Engineer: The target is a PqqD family protein from a Desulfurococcaceae archaeon.

Target sequence: MSEEESLRGKIDSSVIEKYMNMRDTKPMRRGNFLGVERDKFYVAVSEEEVYELSPLAYYVWSLCDGEHSVRDIALDISNNANVPYHEVVEPLLIVLEQMQKAGLVEF

Starting nanobody sequence: QVQLVESGGGLVQAGGSLRLSCTASGRTSEVDAYAWFRQAPGKEREFLATVDVSDGRTYYMDSVKGRFTISRDKGKNTVYLQMDSLKPEDTAVYYCTAEKYGILNVIYWGQGTQVTVSS

This is the structural model for those sequences.
């Protein structure tokens, strides 16, 4: 059974199509990590613009090292958080898209 | 993107007053809160006060409560910090910030304005 078939009926078909296009790409994080305060992680994209990341968003960002594929990241989260793989795909795509728009990652 | 420019800093004697201004430009309609911070030489940046855009609710740290007042002029996209009863320990660079909530929260920082309070 293909990966696409295993996701079918569990998540929206447009999300599956986007994921199949992105899953083998290897995003690279950008920005400067500033530190942690009260379970929030701070990354500057410039001297004037600082993003406040949740622990999970920071974990995703830290895995974007140019060597992990998007699929590798999804499997890592699924395994380490004990969350079904199909439940990871869409939130991961949303976060990565937002990070790309913010200048926090490059594909 | 939100750009912030502080002004109104300077030299003032203890017991005196200053009013800092912070002019916001860019995508300001999306800002959820404005705040003021300061950083004294050799110290970490210290949060002072915030104002929520949606309801105008304010919050102040104890060190400045009763002496400092944060306010806004919606028409000019300007945030103010009225500082009264100034003390030498208020000497610092003062920074204006804007925060936009979302999937990723973003904080925009101004360049800072120097306030020096002499004895």
């Amino acid at each position: 059974m293909s990966e696409e078939e295993s996701l079918r009926g569990k998540i929206d078909s447009s999300v599956i199509e986007k994921y199949m296009n992105m899953r083998d790409t290897k995003p690279m994080r950008r920005g400067n990590f500033l530190g942690v305060e009260r379970d929030k992680f701070y990354v500057a994209v410039s001297e004037e613009e600082v993003y406040e990341l949740s622990p999970l968003a920071y974990y995703v960002w830290s895995l974007c090292d140019g060597e992990h594929s998007v699929r590798d990241i999804a499997l890592d989260i699924s395994n380490n958080a004990n969350v079904p793989y199909h439940e990871v795909v869409e939130p991961l795509l949303i976060v990565l898209e937002q990070m790309q728009k913010a200048g926090l990652v490059e594909f | 993107q939100v750009q912030l420019v502080e002004s109104g800093g300077g030299l003032v004697q203890a017991g005196g007053s200053l009013r800092l201004s912070c002019t916001a430009s860019g995508r300001t309609s999306e800002v959820d809160a404005y705040a003021w911070f300061r950083q004294a030489p050799g110290k970490e940046r210290e949060f002072l006060a915030t104002v929520d855009v949606s309801d105008g609710r304010t919050y102040y740290m104890d060190s400045v409560k009763g002496r400092f007042t944060i306010s806004r002029d919606k028409g000019k996209n300007t945030v103010y910090l009225q500082m009264d009863s100034l003390k030498p320990e208020d000497t610092a660079v003062y920074y204006c910030t804007a925060e936009k909530y979302g999937i990723l929260n973003v904080i925009y920082w101004g360049q800072g304005t120097q306030v020096t309070v002499s004895s």

Analyst: All structures and binding effects here are computed predictions, not measurements.

Engineer: Numbering sequentially along each chain, what does I107W in the binder's CDR3 do?

Analyst: I107W is a large predicted loss against the starting design. I107 forms a backbone-to-backbone hydrogen bond with target V50, whereas the variant has no reliable bound pose. Tryptophan has the same backbone groups, so its bulky ring may be keeping the chains from lining up. I107 stays.

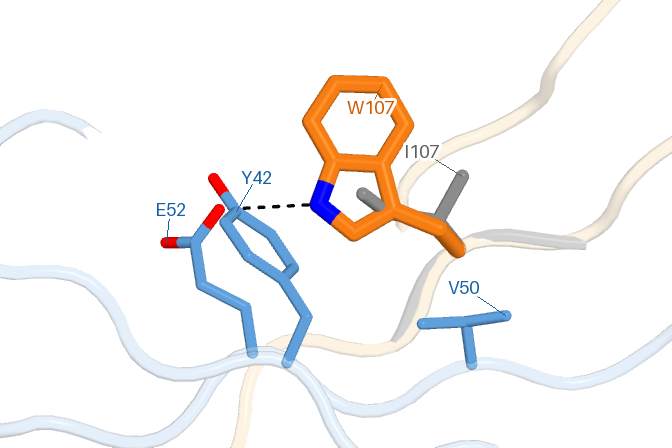
Binder substitution I107W near target Y42, V50 and E52, with the old side chain gray, the new one orange and target residues blue. Dashes in these pictures mark polar contacts in a single prediction; the text counts only contacts that most of the models share.

Engineer: What about Y108L, next along the binder?

Analyst: The calculation strongly disfavors Y108L. The tyrosine rests against target E49, and with leucine the binder cannot be placed with confidence. A broad, flat ring may cover the glutamate's carbon stem better than a branched side chain can.

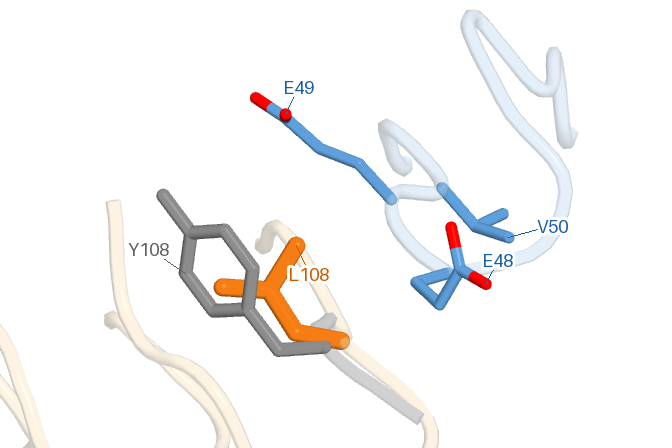
Binder Y108L, laid onto the earlier design's pose, with target E48, E49 and V50.

Engineer: How does S54A in CDR2 fare?

Analyst: S54A leaves the prediction essentially unchanged. Neither serine nor alanine keeps a lasting contact with the target, which probably explains why removing the hydroxyl matters so little. The substitution is not carried forward.

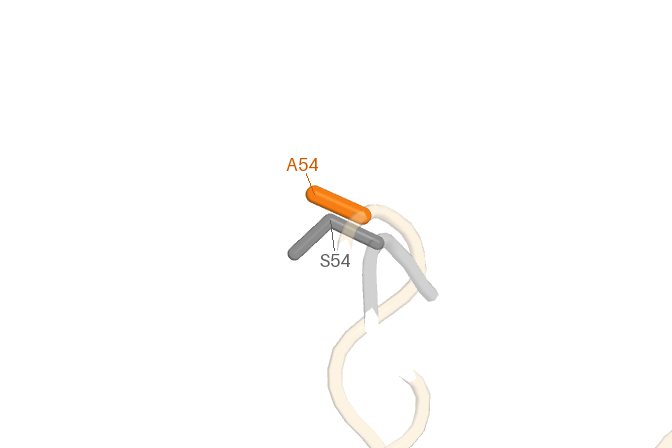
Binder S54A, with no target residue close enough to be drawn.

Engineer: And N105M, back in CDR3?

Analyst: N105M brings a large predicted loss. N105 pairs its backbone with that of target E52 and also makes a separate hydrogen bond to that residue. The variant's pose is uncertain. Methionine has no amide to donate a hydrogen bond, so it may give up a polar contact that steadies the backbone pairing.

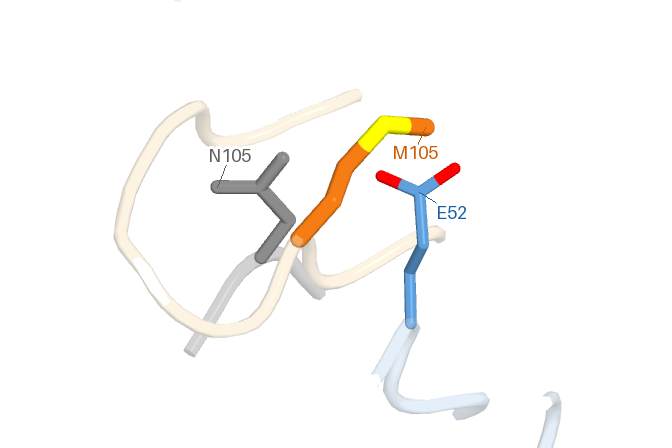
Binder N105M, overlaid on the earlier design's pose, beside target E52.

Engineer: What happens with N105R?

Analyst: N105R is heavily disfavored by the calculation as well. Arginine could in principle form a salt bridge with target E52, but no dependable arrangement emerges to replace the asparagine's hydrogen bonds. It may be too long for this position, despite its complementary charge.

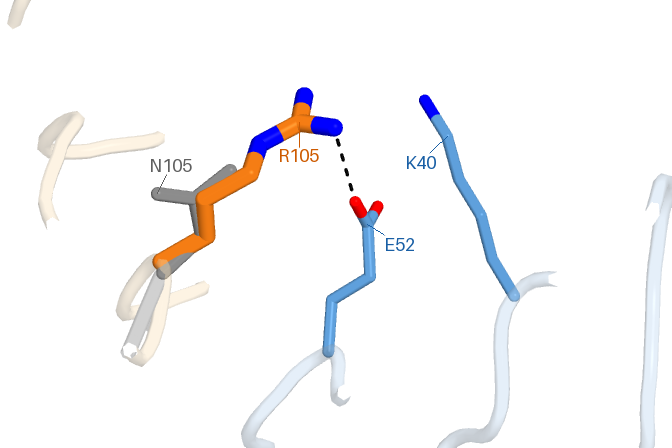
Binder N105R with target K40 and E52.

Engineer: How does I103L in the same loop compare?

Analyst: The predicted loss from I103L is large. I103 lies against Q98 on a target helix, while the leucine variant has no well-defined pose. The two side chains are equal in size and similarly hydrophobic, which suggests that the position of the branch matters, either for this contact or for the loop's shape.

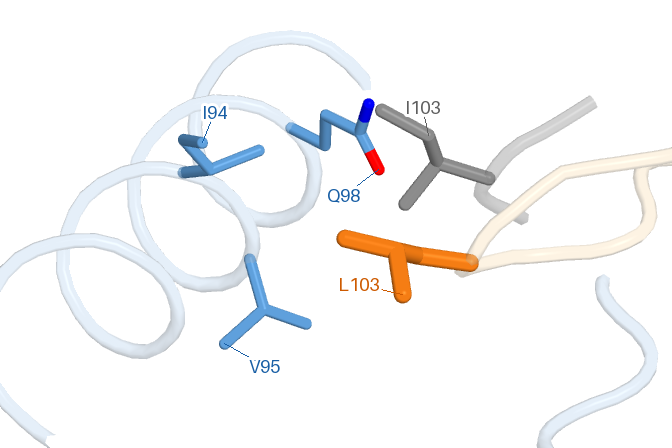
Binder I103L near target I94, V95 and Q98.

Engineer: What does Y108H do to the binder?

Analyst: Y108H is strongly disfavored by the calculation. The tyrosine's packing against target E49 gives way to an uncertain placement. Histidine keeps a flat ring, but a smaller and more polar one, so a ring alone does not appear to be enough.

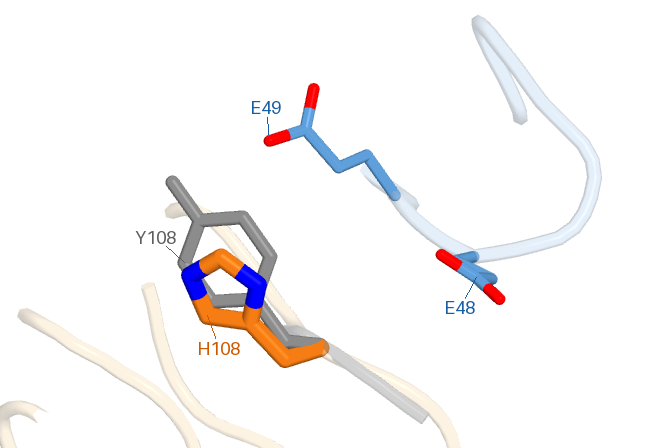
Binder Y108H beside target E48 and E49.

Engineer: And V106K, in CDR3?

Analyst: V106K produces a large predicted loss. V106 nestles against target E49 and Y51, and the lysine variant has no trustworthy pose. A nearby glutamate does not necessarily call for a positive charge: here E49 seems to serve, together with Y51, as a surface for a compact nonpolar side chain.

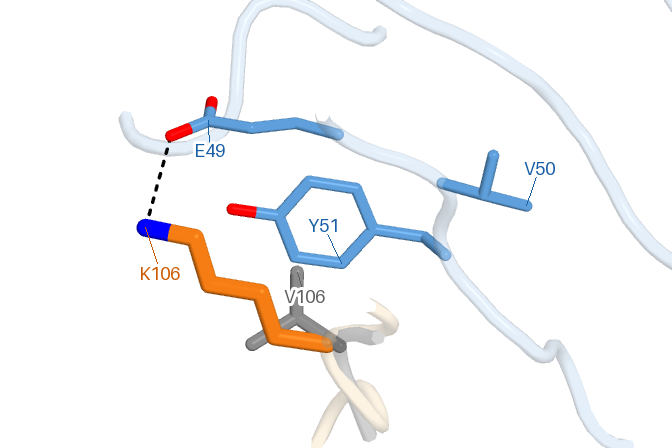
Binder V106K with target E49, V50 and Y51.

Engineer: What is the outcome of L104T in the binder's CDR3?

Analyst: The calculation disfavors L104T by a wide margin. The binder's leucine touches target Y51, Q98 and M99, bridging a strand and a helix. With threonine, the complex is too uncertain to assign contacts. The shorter, more polar side chain probably cannot fill that space as well.

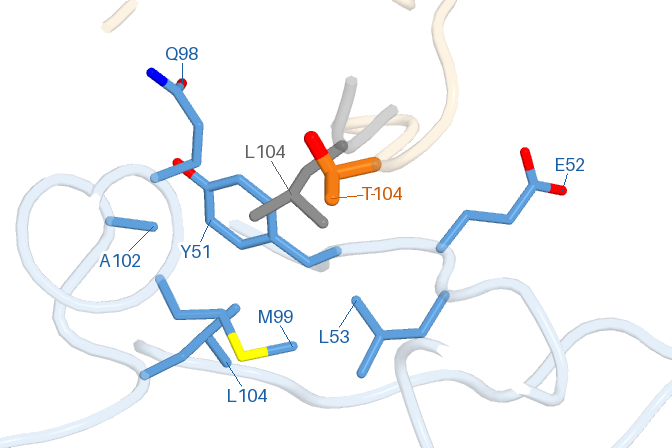
Binder L104T, laid onto the earlier design's pose, among target residues including Y51, Q98 and M99.

Engineer: How about N105D in the binder?

Analyst: N105D comes out as a large predicted loss. The hydrogen bonds to target E52 can no longer be assigned, because the variant lacks a credible pose. Aspartate has nearly the shape of asparagine, but it trades a hydrogen bond donor for a negative charge, which would be expected to repel the glutamate.

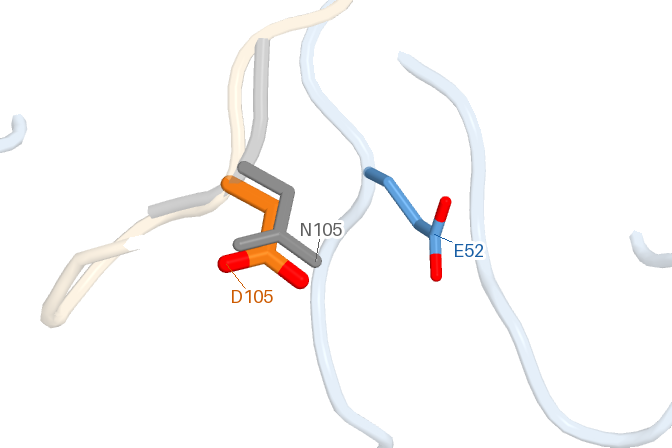
Binder N105D next to target E52.

Engineer: What does the binder's V106F give?

Analyst: V106F is also a large predicted loss. Valine fits against target E49 and Y51, whereas phenylalanine leaves the binding geometry unresolved. Since a long charged residue and a large hydrophobic one both fare badly, the likely requirement is valine's compact shape, whose beta branch also suits an extended backbone.

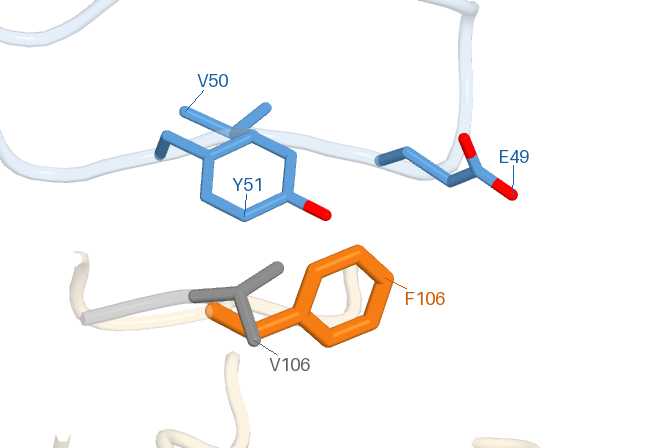
Binder V106F near target E49, V50 and Y51.

Engineer: And N105L in the binder?

Analyst: The calculation strongly disfavors N105L. Leucine is close to asparagine in size, but its side chain cannot hydrogen bond to target E52, and no reliable pose appears. Taken with methionine, arginine and aspartate, this suggests that the position needs a short, neutral hydrogen bond donor.

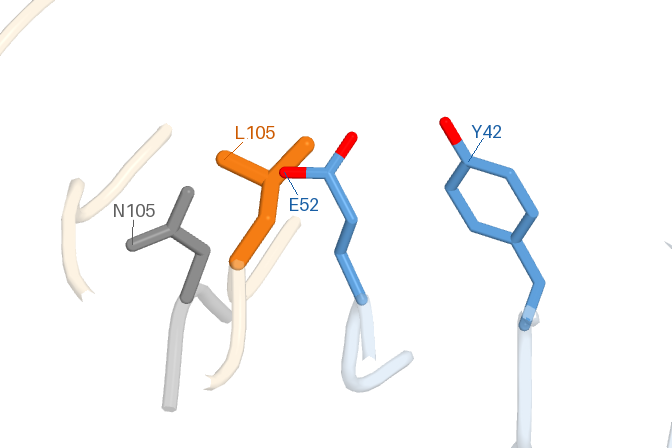
Binder N105L, superimposed on the earlier design's pose, with target Y42 and E52.

Engineer: How does the binder respond to L104I?

Analyst: L104I gives a large predicted loss. Leucine's contacts with target Y51, Q98 and M99 have no clear counterpart, as the variant's placement is doubtful. Isoleucine is just as hydrophobic but, like threonine, branches next to the backbone. Leucine's more distant fork may be what reaches between strand and helix.

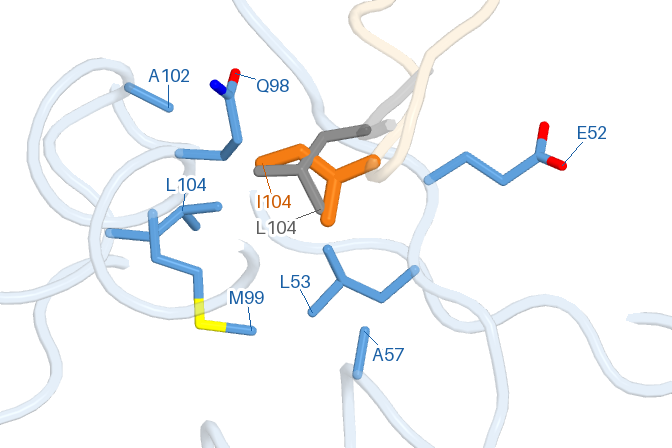
Binder L104I among target residues including L53, Q98, M99 and A102.

Engineer: What about Y108M in the binder?

Analyst: Y108M is sharply disfavored by the calculation. No convincing pose shows methionine taking over the contact with target E49. Leucine, histidine and methionine all lack tyrosine's broad ring and its hydroxyl, so either feature could matter. The starting sequence remains the best design so far.

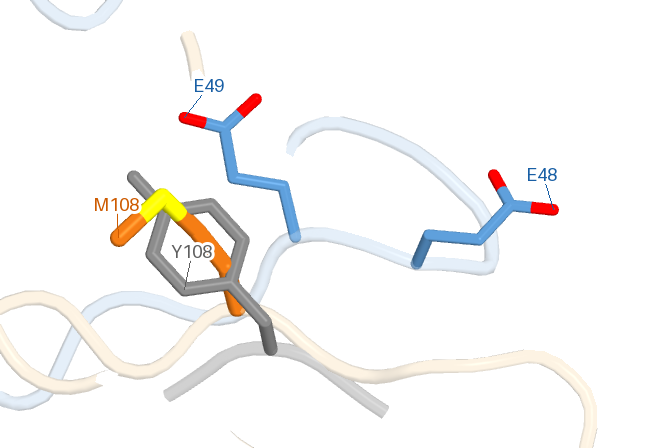
Binder Y108M with target E48 and E49.

Engineer: What does K100I in CDR3 do?

Analyst: K100I is a large predicted gain, and this variant becomes the best design so far. Neither lysine nor isoleucine holds a persistent contact with the target, so the contacts do not explain the result. Isoleucine might help CDR3 adopt its bound shape, but that is conjecture.

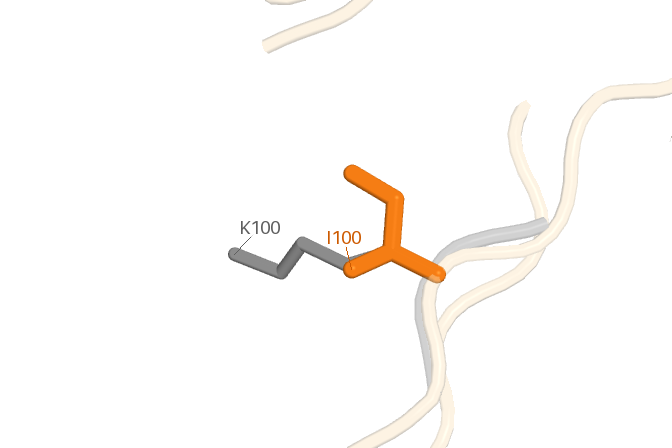
Binder K100I, with no target residue near enough to show.

Engineer: With K100I carried forward, how does the neighboring E99K fare?

Analyst: E99K is favored by the calculation, and the variant with both substitutions is now the best design so far. Binder E99 puts a negative charge close to target E52, while K99 forms a salt bridge with it. Turning repulsion into attraction plausibly explains the gain. A hydrogen bond also appears between the binder's framework residue Q111 and target E48, and it may contribute.

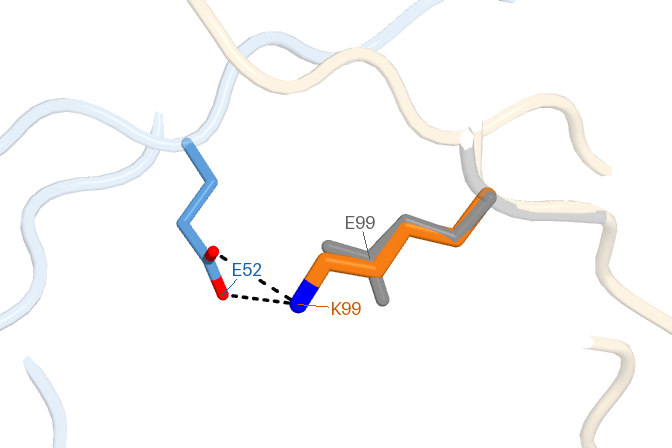
Binder E99K beside target E52.

Engineer: And L104S in that binder?

Analyst: L104S is a large predicted loss, so the leucine stays. Where leucine sits against target Y51, Q98 and M99, serine only grazes Y51, E52 and L53. The helix contacts disappear, as does the hydrogen bond from binder Q111 to target E48. Together with the threonine and isoleucine variants, this points to a need for both the nonpolar bulk and the shape of leucine.

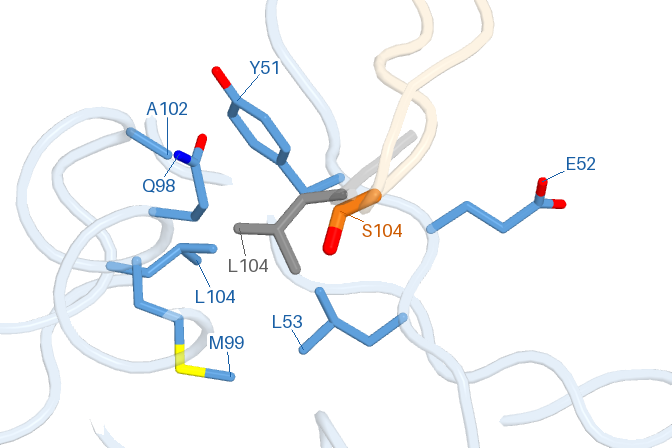
Binder L104S among target residues including Y51, E52, L53, Q98 and M99.

Engineer: Which design is best overall?

Analyst: It is the one carrying E99K and K100I, a large predicted gain over the start, with a confidently modelled interface.

Final sequence: QVQLVESGGGLVQAGGSLRLSCTASGRTSEVDAYAWFRQAPGKEREFLATVDVSDGRTYYMDSVKGRFTISRDKGKNTVYLQMDSLKPEDTAVYYCTAKIYGILNVIYWGQGTQVTVSS

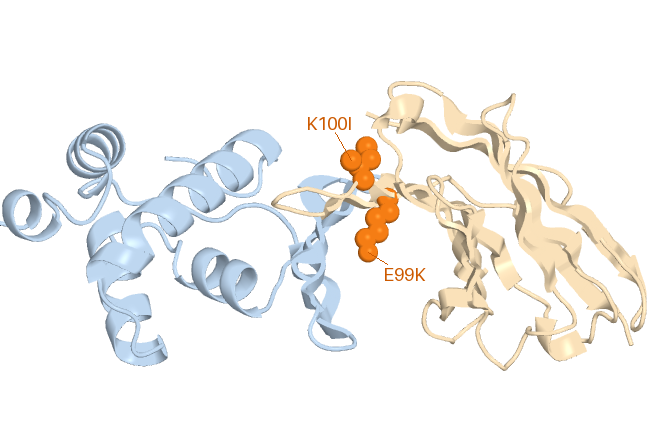
The whole final complex, with the target pale blue, the binder pale orange and the side chains from E99K and K100I as orange spheres.

Engineer: What does this target want from a binder?

Analyst: The predictions favor a binder that pairs its backbone along the target from E48 to E52: binder N105 with target E52, I107 with V50, and framework W109 with E48. In the final design, binder I107 also leans on target Y42, W109 lies against target E48 and V50, and Q111 hydrogen bonds to target E48.

Around that pairing, they favor closely fitting side chains on the binder: isoleucine at 103 against target Q98, leucine at 104 between target Y51, Q98 and M99, a short neutral amide at 105 for target E52, compact valine at 106 against target E49 and Y51, and tyrosine at 108 over target E49. They also prefer lysine at 99 to complement target E52, and isoleucine at 100, although it makes no stable contact.

The predictions argue against a negative charge at binder positions 99 or 105, long or nonpolar replacements at 105, extra bulk at 106 or 107, small polar residues at 104 and smaller side chains at 108. Even exchanging leucine and isoleucine at 103 or 104 is strongly disfavored, so shape appears to matter here as much as chemical class.